# Fitting a nanobody to a GIY-YIG domain

How does a binder grip a surface where charged groups sit right beside greasy ones? A buried charge needs a partner to replace the water it loses, while a nonpolar patch needs a close fit. This site, on a GIY-YIG domain-containing protein from Candidatus Magasanikbacteria, presents both demands across helices, strands and loops.

Target sequence: MSEKNILYILQSLSHKDKFYVGITNRENERIDEHNRGQTISTKKYRPWKVIYTEEFENKSESMKREKYLKSINGYKERLEIIEKNKTK

Starting nanobody (VHH): QVQLVESGGGLVQAGGSLRLSCAASGSSISIINMGWYRQAPGKQRELVAVISSSGITYYADSVEGRSTISSDNAKNTVYLQLSSLKPEDTAVYYCNAYVSLRLRGGVYDDYWGQGTQVTVSS

Backbone model:
Amino acid sequence: MSEKNILYILQSLSHKDKFYVGITNRENERIDEHNRGQTISTKKYRPWKVIYTEEFENKSESMKREKYLKSINGYKERLEIIEKNKTK
Amino acid sequence: QVQLVESGGGLVQAGGSLRLSCAASGSSISIINMGWYRQAPGKQRELVAVISSSGITYYADSVEGRSTISSDNAKNTVYLQLSSLKPEDTAVYYCNAYVSLRLRGGVYDDYWGQGTQVTVSS
Repeated sequence: MSEKNILYILQSLSHKDKFYVGITNRENERIDEHNRGQTISTKKYRPWKVIYTEEFENKSESMKREKYLKSINGYKERLEIIEKNKTK
Repeated sequence: QVQLVESGGGLVQAGGSLRLSCAASGSSISIINMGWYRQAPGKQRELVAVISSSGITYYADSVEGRSTISSDNAKNTVYLQLSSLKPEDTAVYYCNAYVSLRLRGGVYDDYWGQGTQVTVSS
């Protein structure tokens, strides 16, 4: 089974205006870790659901995309993705 | 296409208990995430509790310590046990289902039941 390299965006179920961008090679296991409170930056706004994913051929490309979307240069695109996919 | 049917609501005295049920069809609850929300008159719908397909539970602060969400895969049903009920728990309670993005592709919509009324008298 080939390894998947996934960028994901989460929306908080408890605070509908809170979002998180991350990467993983095991999307469901990673989401479970967030919801168990194993990630400090996401613990406060648990529980989370995935609203968006992108797949990449390797980890380097997914890390590059994550850095971009978290940066000032990627801010507009991140907001556009969120607005298109969020639960209102 | 998941269908959800809530039951177990009703009128109860403050301090009492109720068990809400959500029977699912169209998918096994072993592969979907389930939650309970509530909406009181004049207020926004708010999260009450969630149980993931892997069994991870979460509770809103307002019901922490007074509620238990559980599942019965054989009956394809999720339960919300509410105890020490207060008048402020009066609301319509909605069952919700949403899928994990385990498989590449498509956005899956949330599914909602029609709701069941819980009324807590003082």

All structures and binding effects here come from computation rather than experiment. Numbering is sequential along each chain, not by an antibody scheme.

At the start, the binder's CDR2 loop meets the target's helix at D32, N35 and R36 and its loop at R46 and P47. CDR3 reaches the target's L13, N28, K49 and V50. Substitutions are always in the binder, and each candidate is built on and compared with the best design so far.

## 1. Two positions in CDR3

What does Y98->V/L101->F do? Predicted affinity falls sharply. The binder's Y98 lay against the target's L13 and K49, and its L101 against the target's V50. The variant has no reliable pose, so its contacts are unknown. Valine may be too short, or phenylalanine too bulky.

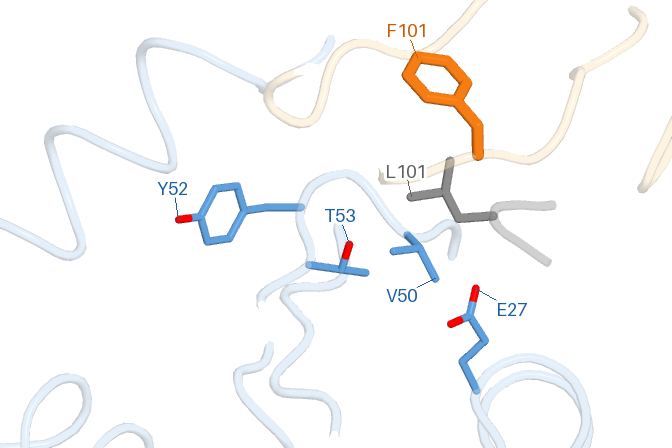
L101->F, overlaid on the earlier pose near E27, V50, Y52 and T53, with the old side chain gray, the new one orange and target residues blue. Only one of the repeated predictions is pictured each time, with dashes for its possible hydrogen bonds; only those that persist from model to model count as bonds in the text.

## 2. Trading polarity

How does I56->S/R104->I fare? It ranks far lower, with no dependable placement. In CDR2, I56 covered the target's D32, N35 and R36, which little serine would struggle to do. In CDR3, R104 only grazed the target's T53 and E55, but isoleucine removes a positive charge near that glutamate.

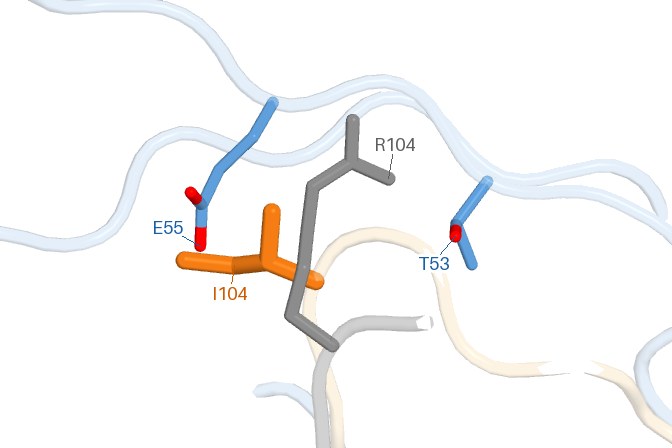
R104->I beside the target's T53 and E55.

## 3. Shapes and charges

What follows from I56->F/Y58->V/R102->Q/D110->R? The candidate underperforms badly in silico, and its pose is unresolved. Binder positions 56, 58 and 102 had rested on the target's D32 region, R46/P47 loop and N28, respectively. In CDR3, D110 formed a salt bridge with the target's K49, which arginine would be expected to repel, though any of the four could contribute.

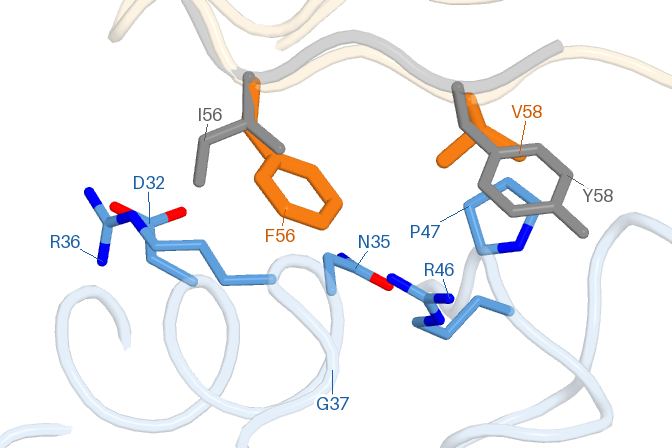
I56->F/Y58->V, overlaid on the earlier pose near the target's D32, N35, R36, R46 and P47.

## 4. Aromatic rings in CDR3

Where does S100->N/L103->F/D110->F land? It ranks much lower and finds no convincing pose. The binder's S100 and L103 merely brushed the target's N28 and E27. The likelier cost is at 110, since phenylalanine cannot form a salt bridge with the target's K49.

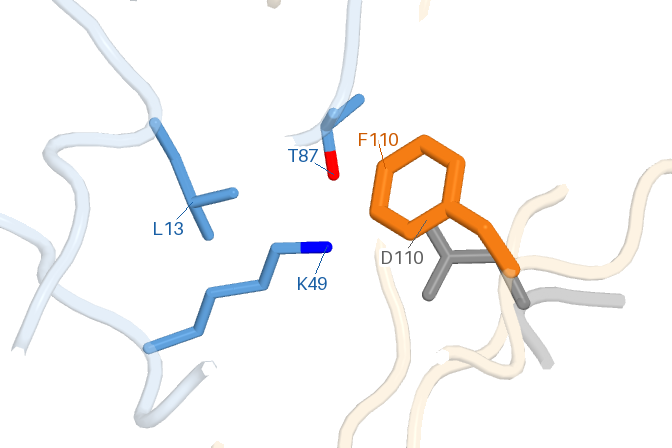
D110->F with the target's L13, K49 and T87.

## 5. An arginine and a hydroxyl

What happens with I32->R/Y58->F? Predicted affinity rises sharply, making this the best design so far. In CDR1, I32 had no lasting contact, whereas R32 forms a salt bridge with the target's E27 and a hydrogen bond to N28. The binder's F58 sits on the target's R46 and P47 as tyrosine did, so that packing needs no hydroxyl.

The binder's Y98 also leaves the target's L13 and hydrogen-bonds to the backbone of target V50. The new charge pair is an appealing explanation, but the two substitutions share the credit.

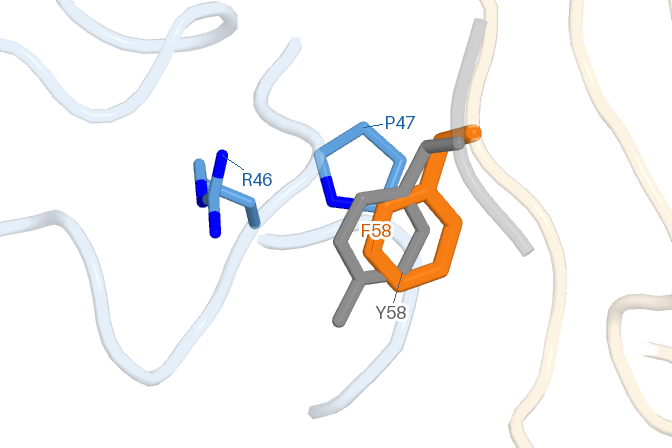
Y58->F against the target's R46 and P47.

## 6. Around the aromatic residues

How does S54->T/F58->Y/Y98->R/Y108->F compare? It ranks far lower, without a trustworthy pose. In CDR3, Y108 had packed on the target's V50 and I51 and hydrogen-bonded to E27, a bond phenylalanine cannot make. Arginine at 98 would bring like charge toward the target's K49, and threonine at 54 might disturb serine's hydrogen bond to target D32.

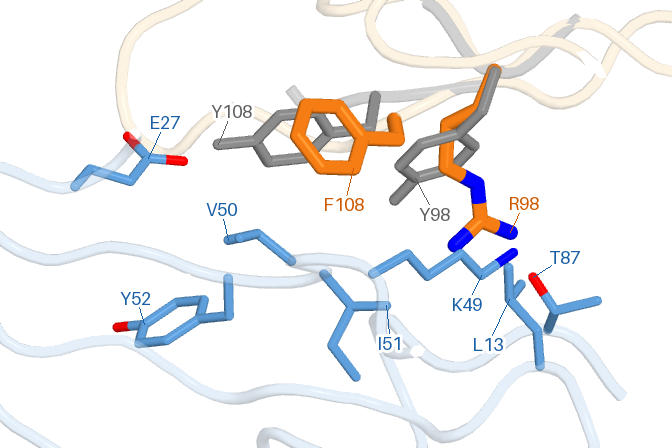
Y108->F/Y98->R, overlaid on the earlier pose near the target's E27, K49, V50 and I51.

## 7. Changes in all three loops

What comes of R32->F/S52->N/Y98->F/Y108->M? Predicted affinity drops steeply. The pose shifts, and the binder's F32 and M108 lose steady contact, ending both links to the target's E27 from those positions. F98 packs on the target's L13 and K49 but lacks the backbone hydrogen bond, while binder position 52 still only skims target D32. New packing elsewhere apparently cannot replace these polar anchors.

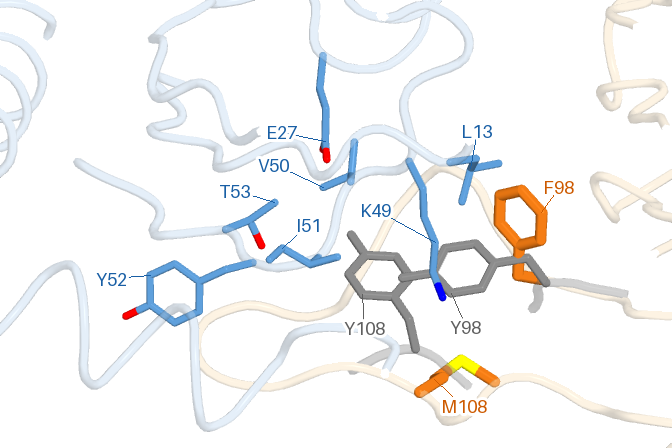
Y98->F/Y108->M with the target's L13, E27, K49, V50 and I51.

## 8. Proline and alanine in CDR2

What is the effect of V50->P/S54->A? It underperforms by a wide margin in silico, with no credible pose. The binder's V50 packed on the target's L13 and P47, and proline may distort the backbone supporting that contact. Alanine also removes the hydroxyl that bonded to the target's D32.

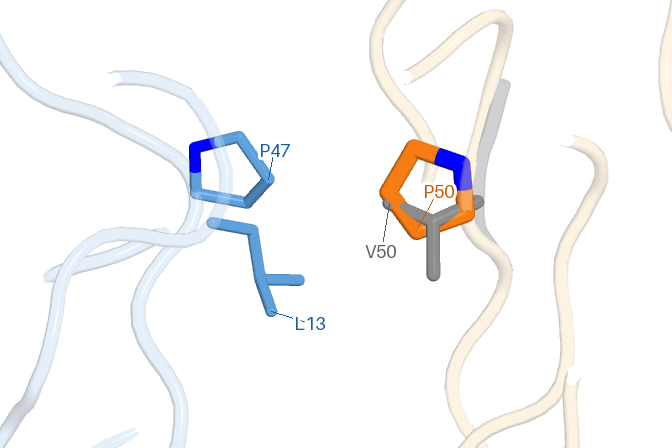
V50->P, overlaid on the earlier pose beside the target's L13 and P47.

## 9. Redistributing the rings

How about F58->I/Y98->F/Y108->N/D110->W? The ranking falls a long way, and the binder cannot be placed reliably. Positions 58 and 108 lose rings that covered the target's R46/P47 and V50/I51. Position 98 loses its hydroxyl, and 110 loses the carboxylate that engaged the target's K49 and T87. No single cause can be separated.

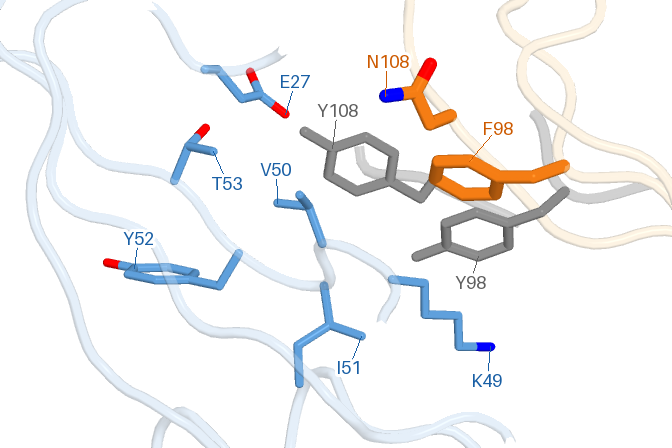
Y108->N/Y98->F, overlaid on the earlier pose near the target's E27, K49, V50 and I51.

## 10. Moving an acid

What does S52->L/Y98->E/R104->K/D110->V bring? Predicted affinity is much lower, and the pose is uncertain. The binder's S52 and R104 had only marginal contacts, with the target's D32 and E55. Glutamate at 98 might in principle replace D110 as the partner of target K49, but it sacrifices a packing ring, and nothing here suggests the exchange works.

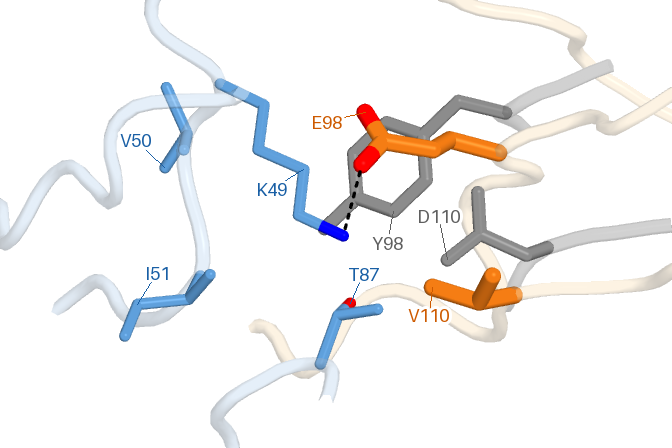
Y98->E/D110->V with the target's K49, V50, I51 and T87.

## 11. Rings of different sizes

Where does S54->F/F58->Y/Y98->H/Y108->I stand? It ranks far lower, again without a settled pose. Phenylalanine at 54 could crowd the target's D32, and isoleucine at 108 cannot hydrogen-bond to target E27. Positions 58 and 98 keep rings, and this result cannot judge them individually.

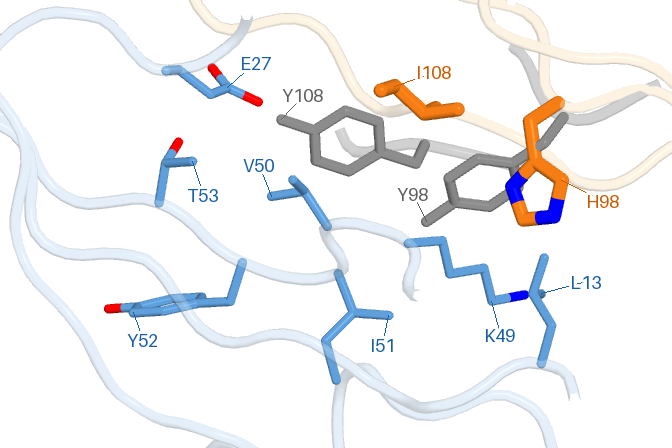
Y108->I/Y98->H, overlaid on the earlier pose near the target's E27, K49, V50 and I51.

## 12. Along the target's strand

What results from G106->F/Y108->T? It underperforms heavily in silico and yields no clear pose. The binder's G106 lay just within reach of the target's T53, where a ring may not fit. Threonine keeps a hydroxyl at 108, but is probably too short to span the target's V50, I51 and E27 as tyrosine did.

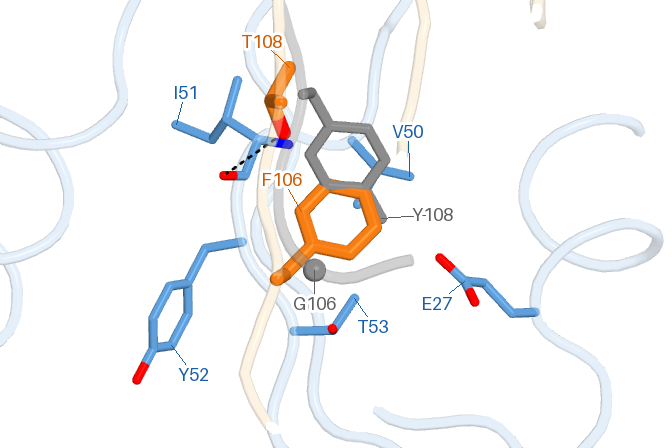
Y108->T/G106->F with the target's E27, V50, I51, Y52 and T53.

## 13. Smaller side chains

How does I29->V/I56->V/Y98->H/D109->A perform? It ranks higher and becomes the best design so far. The binder's V56 packs on the target's N35 as well as D32 and R36, perhaps because it sits closer to the helix. H98 keeps the packing on target K49 and the hydrogen bond to target V50's backbone, and Y108 now reaches target T53. Binder positions 29 and 109 make no steady contact before or after, so any contribution is probably indirect.

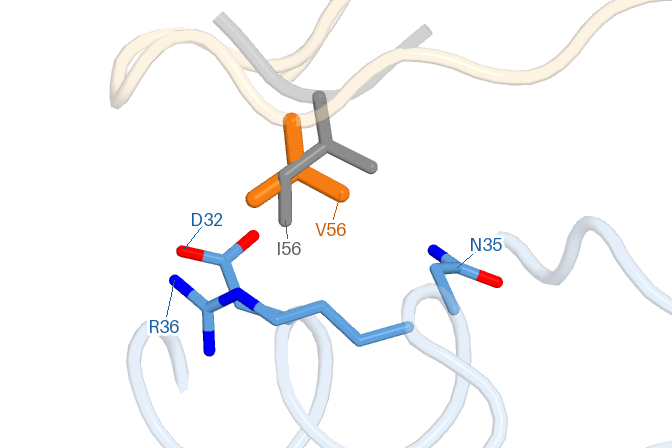
I56->V against the target's D32, N35 and R36.

## 14. Leucine with earlier residues

What happens under R32->L/V56->I/F58->Y/H98->Y? Predicted affinity falls markedly, and the pose shifts. The binder's L32 loses the salt bridge to the target's E27, I56 misses target N35, and Y98 lacks the backbone hydrogen bond. Y58 stays on the target's R46 and P47. Although untouched, the binder's Y108 loses the target's E27, V50 and Y52, showing how changes can spread across an interface.

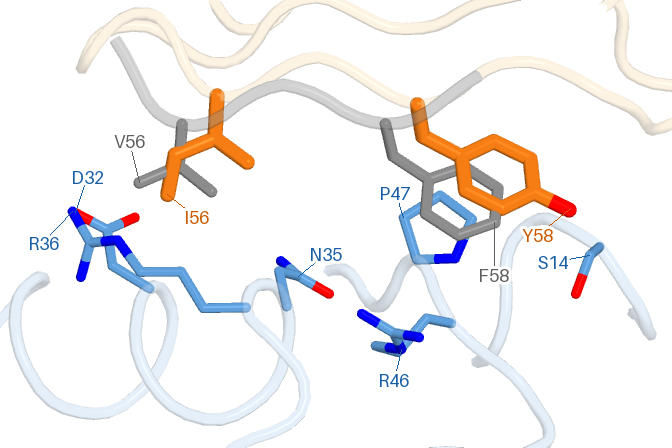
V56->I/F58->Y with the target's D32, N35, R36, R46 and P47.

## 15. Changes in CDR1 and CDR3

And R32->L/N33->S/H98->Y/G105->P? Predicted affinity is essentially unchanged, and the substitutions are not carried forward. The salt bridge to the target's E27 disappears, but the binder's Y98 retains the backbone hydrogen bond to target V50. Binder positions 33 and 105 lose faint contacts, and G106 and Y108 let go of the target's T53.

The R32 salt bridge is therefore dispensable in this setting. Because candidate 14 shares R32->L/H98->Y, its fall may owe more to positions 56 and 58, unless S33 or P105 compensates here.

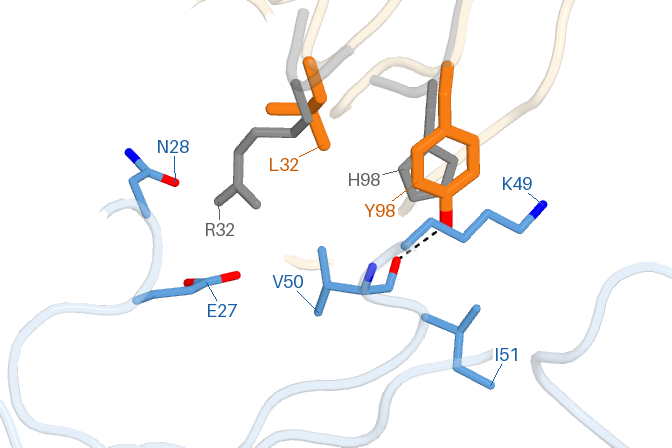
H98->Y/R32->L with the target's E27, N28, K49, V50 and I51.

## 16. A more nonpolar face

What does R32->L/V56->I/H98->F/Y108->A do? It ranks far lower, with no reliable pose. Alanine cannot replace the binder's Y108, which covered the target's V50 through T53 and bonded to E27. The phenylalanine side chain at 98 offers no hydrogen bond either. Both losses come on top of removing the salt bridge at 32 and enlarging 56.

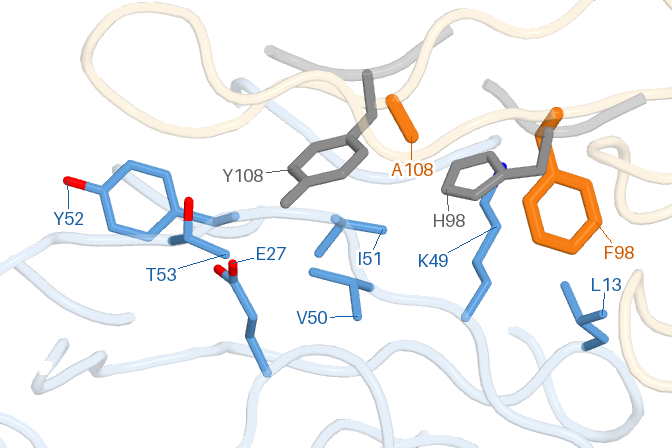
Y108->A/H98->F with the target's E27, K49, V50, I51, Y52 and T53.

## 17. One change in each loop

How does N33->M/S54->G/L103->R turn out? It outperforms in silico and becomes the best design so far. The binder's M33 lightly touches the target's L13, N35 and W48, where N33 grazed K49. G54 gives up a hydrogen bond to target D32, binder V50 leaves target L13, and R103 has no steady partner. These contacts do not explain the gain, though glycine may ease the CDR2 turn.

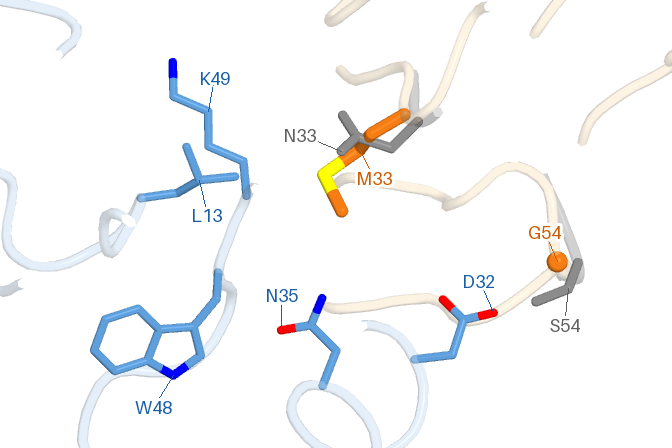
N33->M/S54->G with the target's L13, D32, N35, W48 and K49.

## 18. A serine and a longer acid

What about G54->S/D110->E? Predicted affinity falls sharply. Yet the binder's S54 regains its hydrogen bond to the target's D32, E110 keeps both interactions with target K49 and T87, and H98 adds packing on target V50. The contacts leave the fall unexplained. Loop strain or the cost of ordering a longer side chain could be involved.

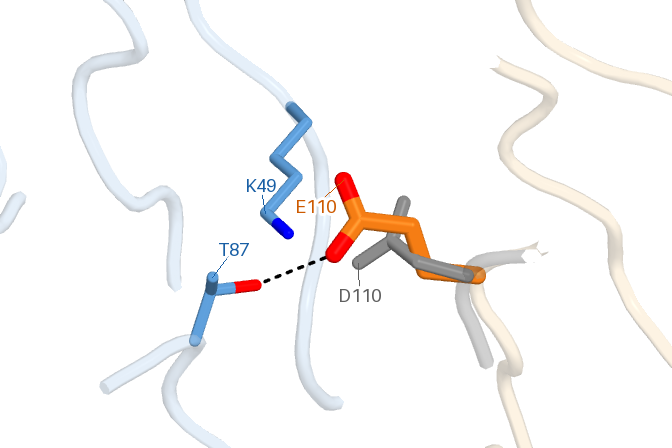
D110->E with the target's K49 and T87.

## What this target wants from a binder

Candidate 17 is the best overall and ranks far above the start, with a confidently modelled interface. It carries I29->V/I32->R/N33->M/S54->G/I56->V/Y58->F/Y98->H/L103->R/D109->A.

Its sequence: QVQLVESGGGLVQAGGSLRLSCAASGSSVSIRMMGWYRQAPGKQRELVAVISSGGVTFYADSVEGRSTISSDNAKNTVYLQLSSLKPEDTAVYYCNAHVSLRRRGGVYADYWGQGTQVTVSS

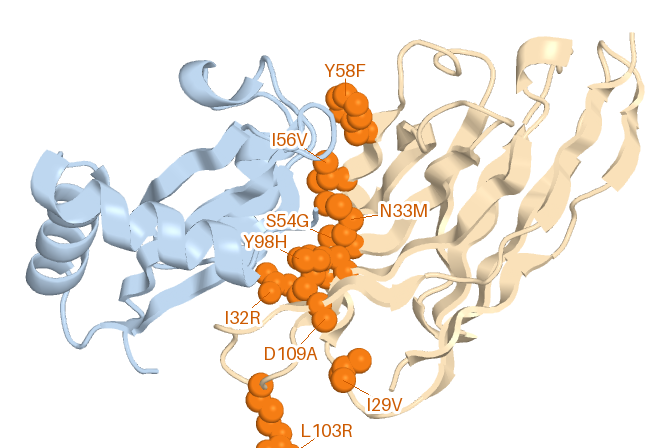
The final complex, with the target pale blue, the binder pale orange and side chains that differ from the start as orange spheres.

In CDR3, the predictions favor tyrosine at 108, whose ring covers the target's V50 through T53 while its hydroxyl reaches E27. They favor aspartate at 110, facing the target's K49 and T87. Every candidate replacing either ranks far lower, although always with other substitutions present. Position 98 suits histidine or tyrosine, rings that can hydrogen-bond to the backbone of target V50. The binder's G106 bonds through its backbone to target T53, and R104 pairs with target E55.

Around CDR2, the predictions favor compact valine at 56 against the target's helix, phenylalanine at 58 on target R46 and P47, and the binder's L47 and V50 on that same proline. Glycine suits 54, with the binder's S52 supplying the hydrogen bond to target D32. In CDR1, arginine at 32 complements the target's E27 and N28, though it is not essential in every setting.

The computed results argue against stripping polar groups from 98, 108 and 110, placing positive charge opposite the target's K49, or adding bulk at 54 and 56. They also caution against assuming that one more hydrogen bond will raise predicted affinity.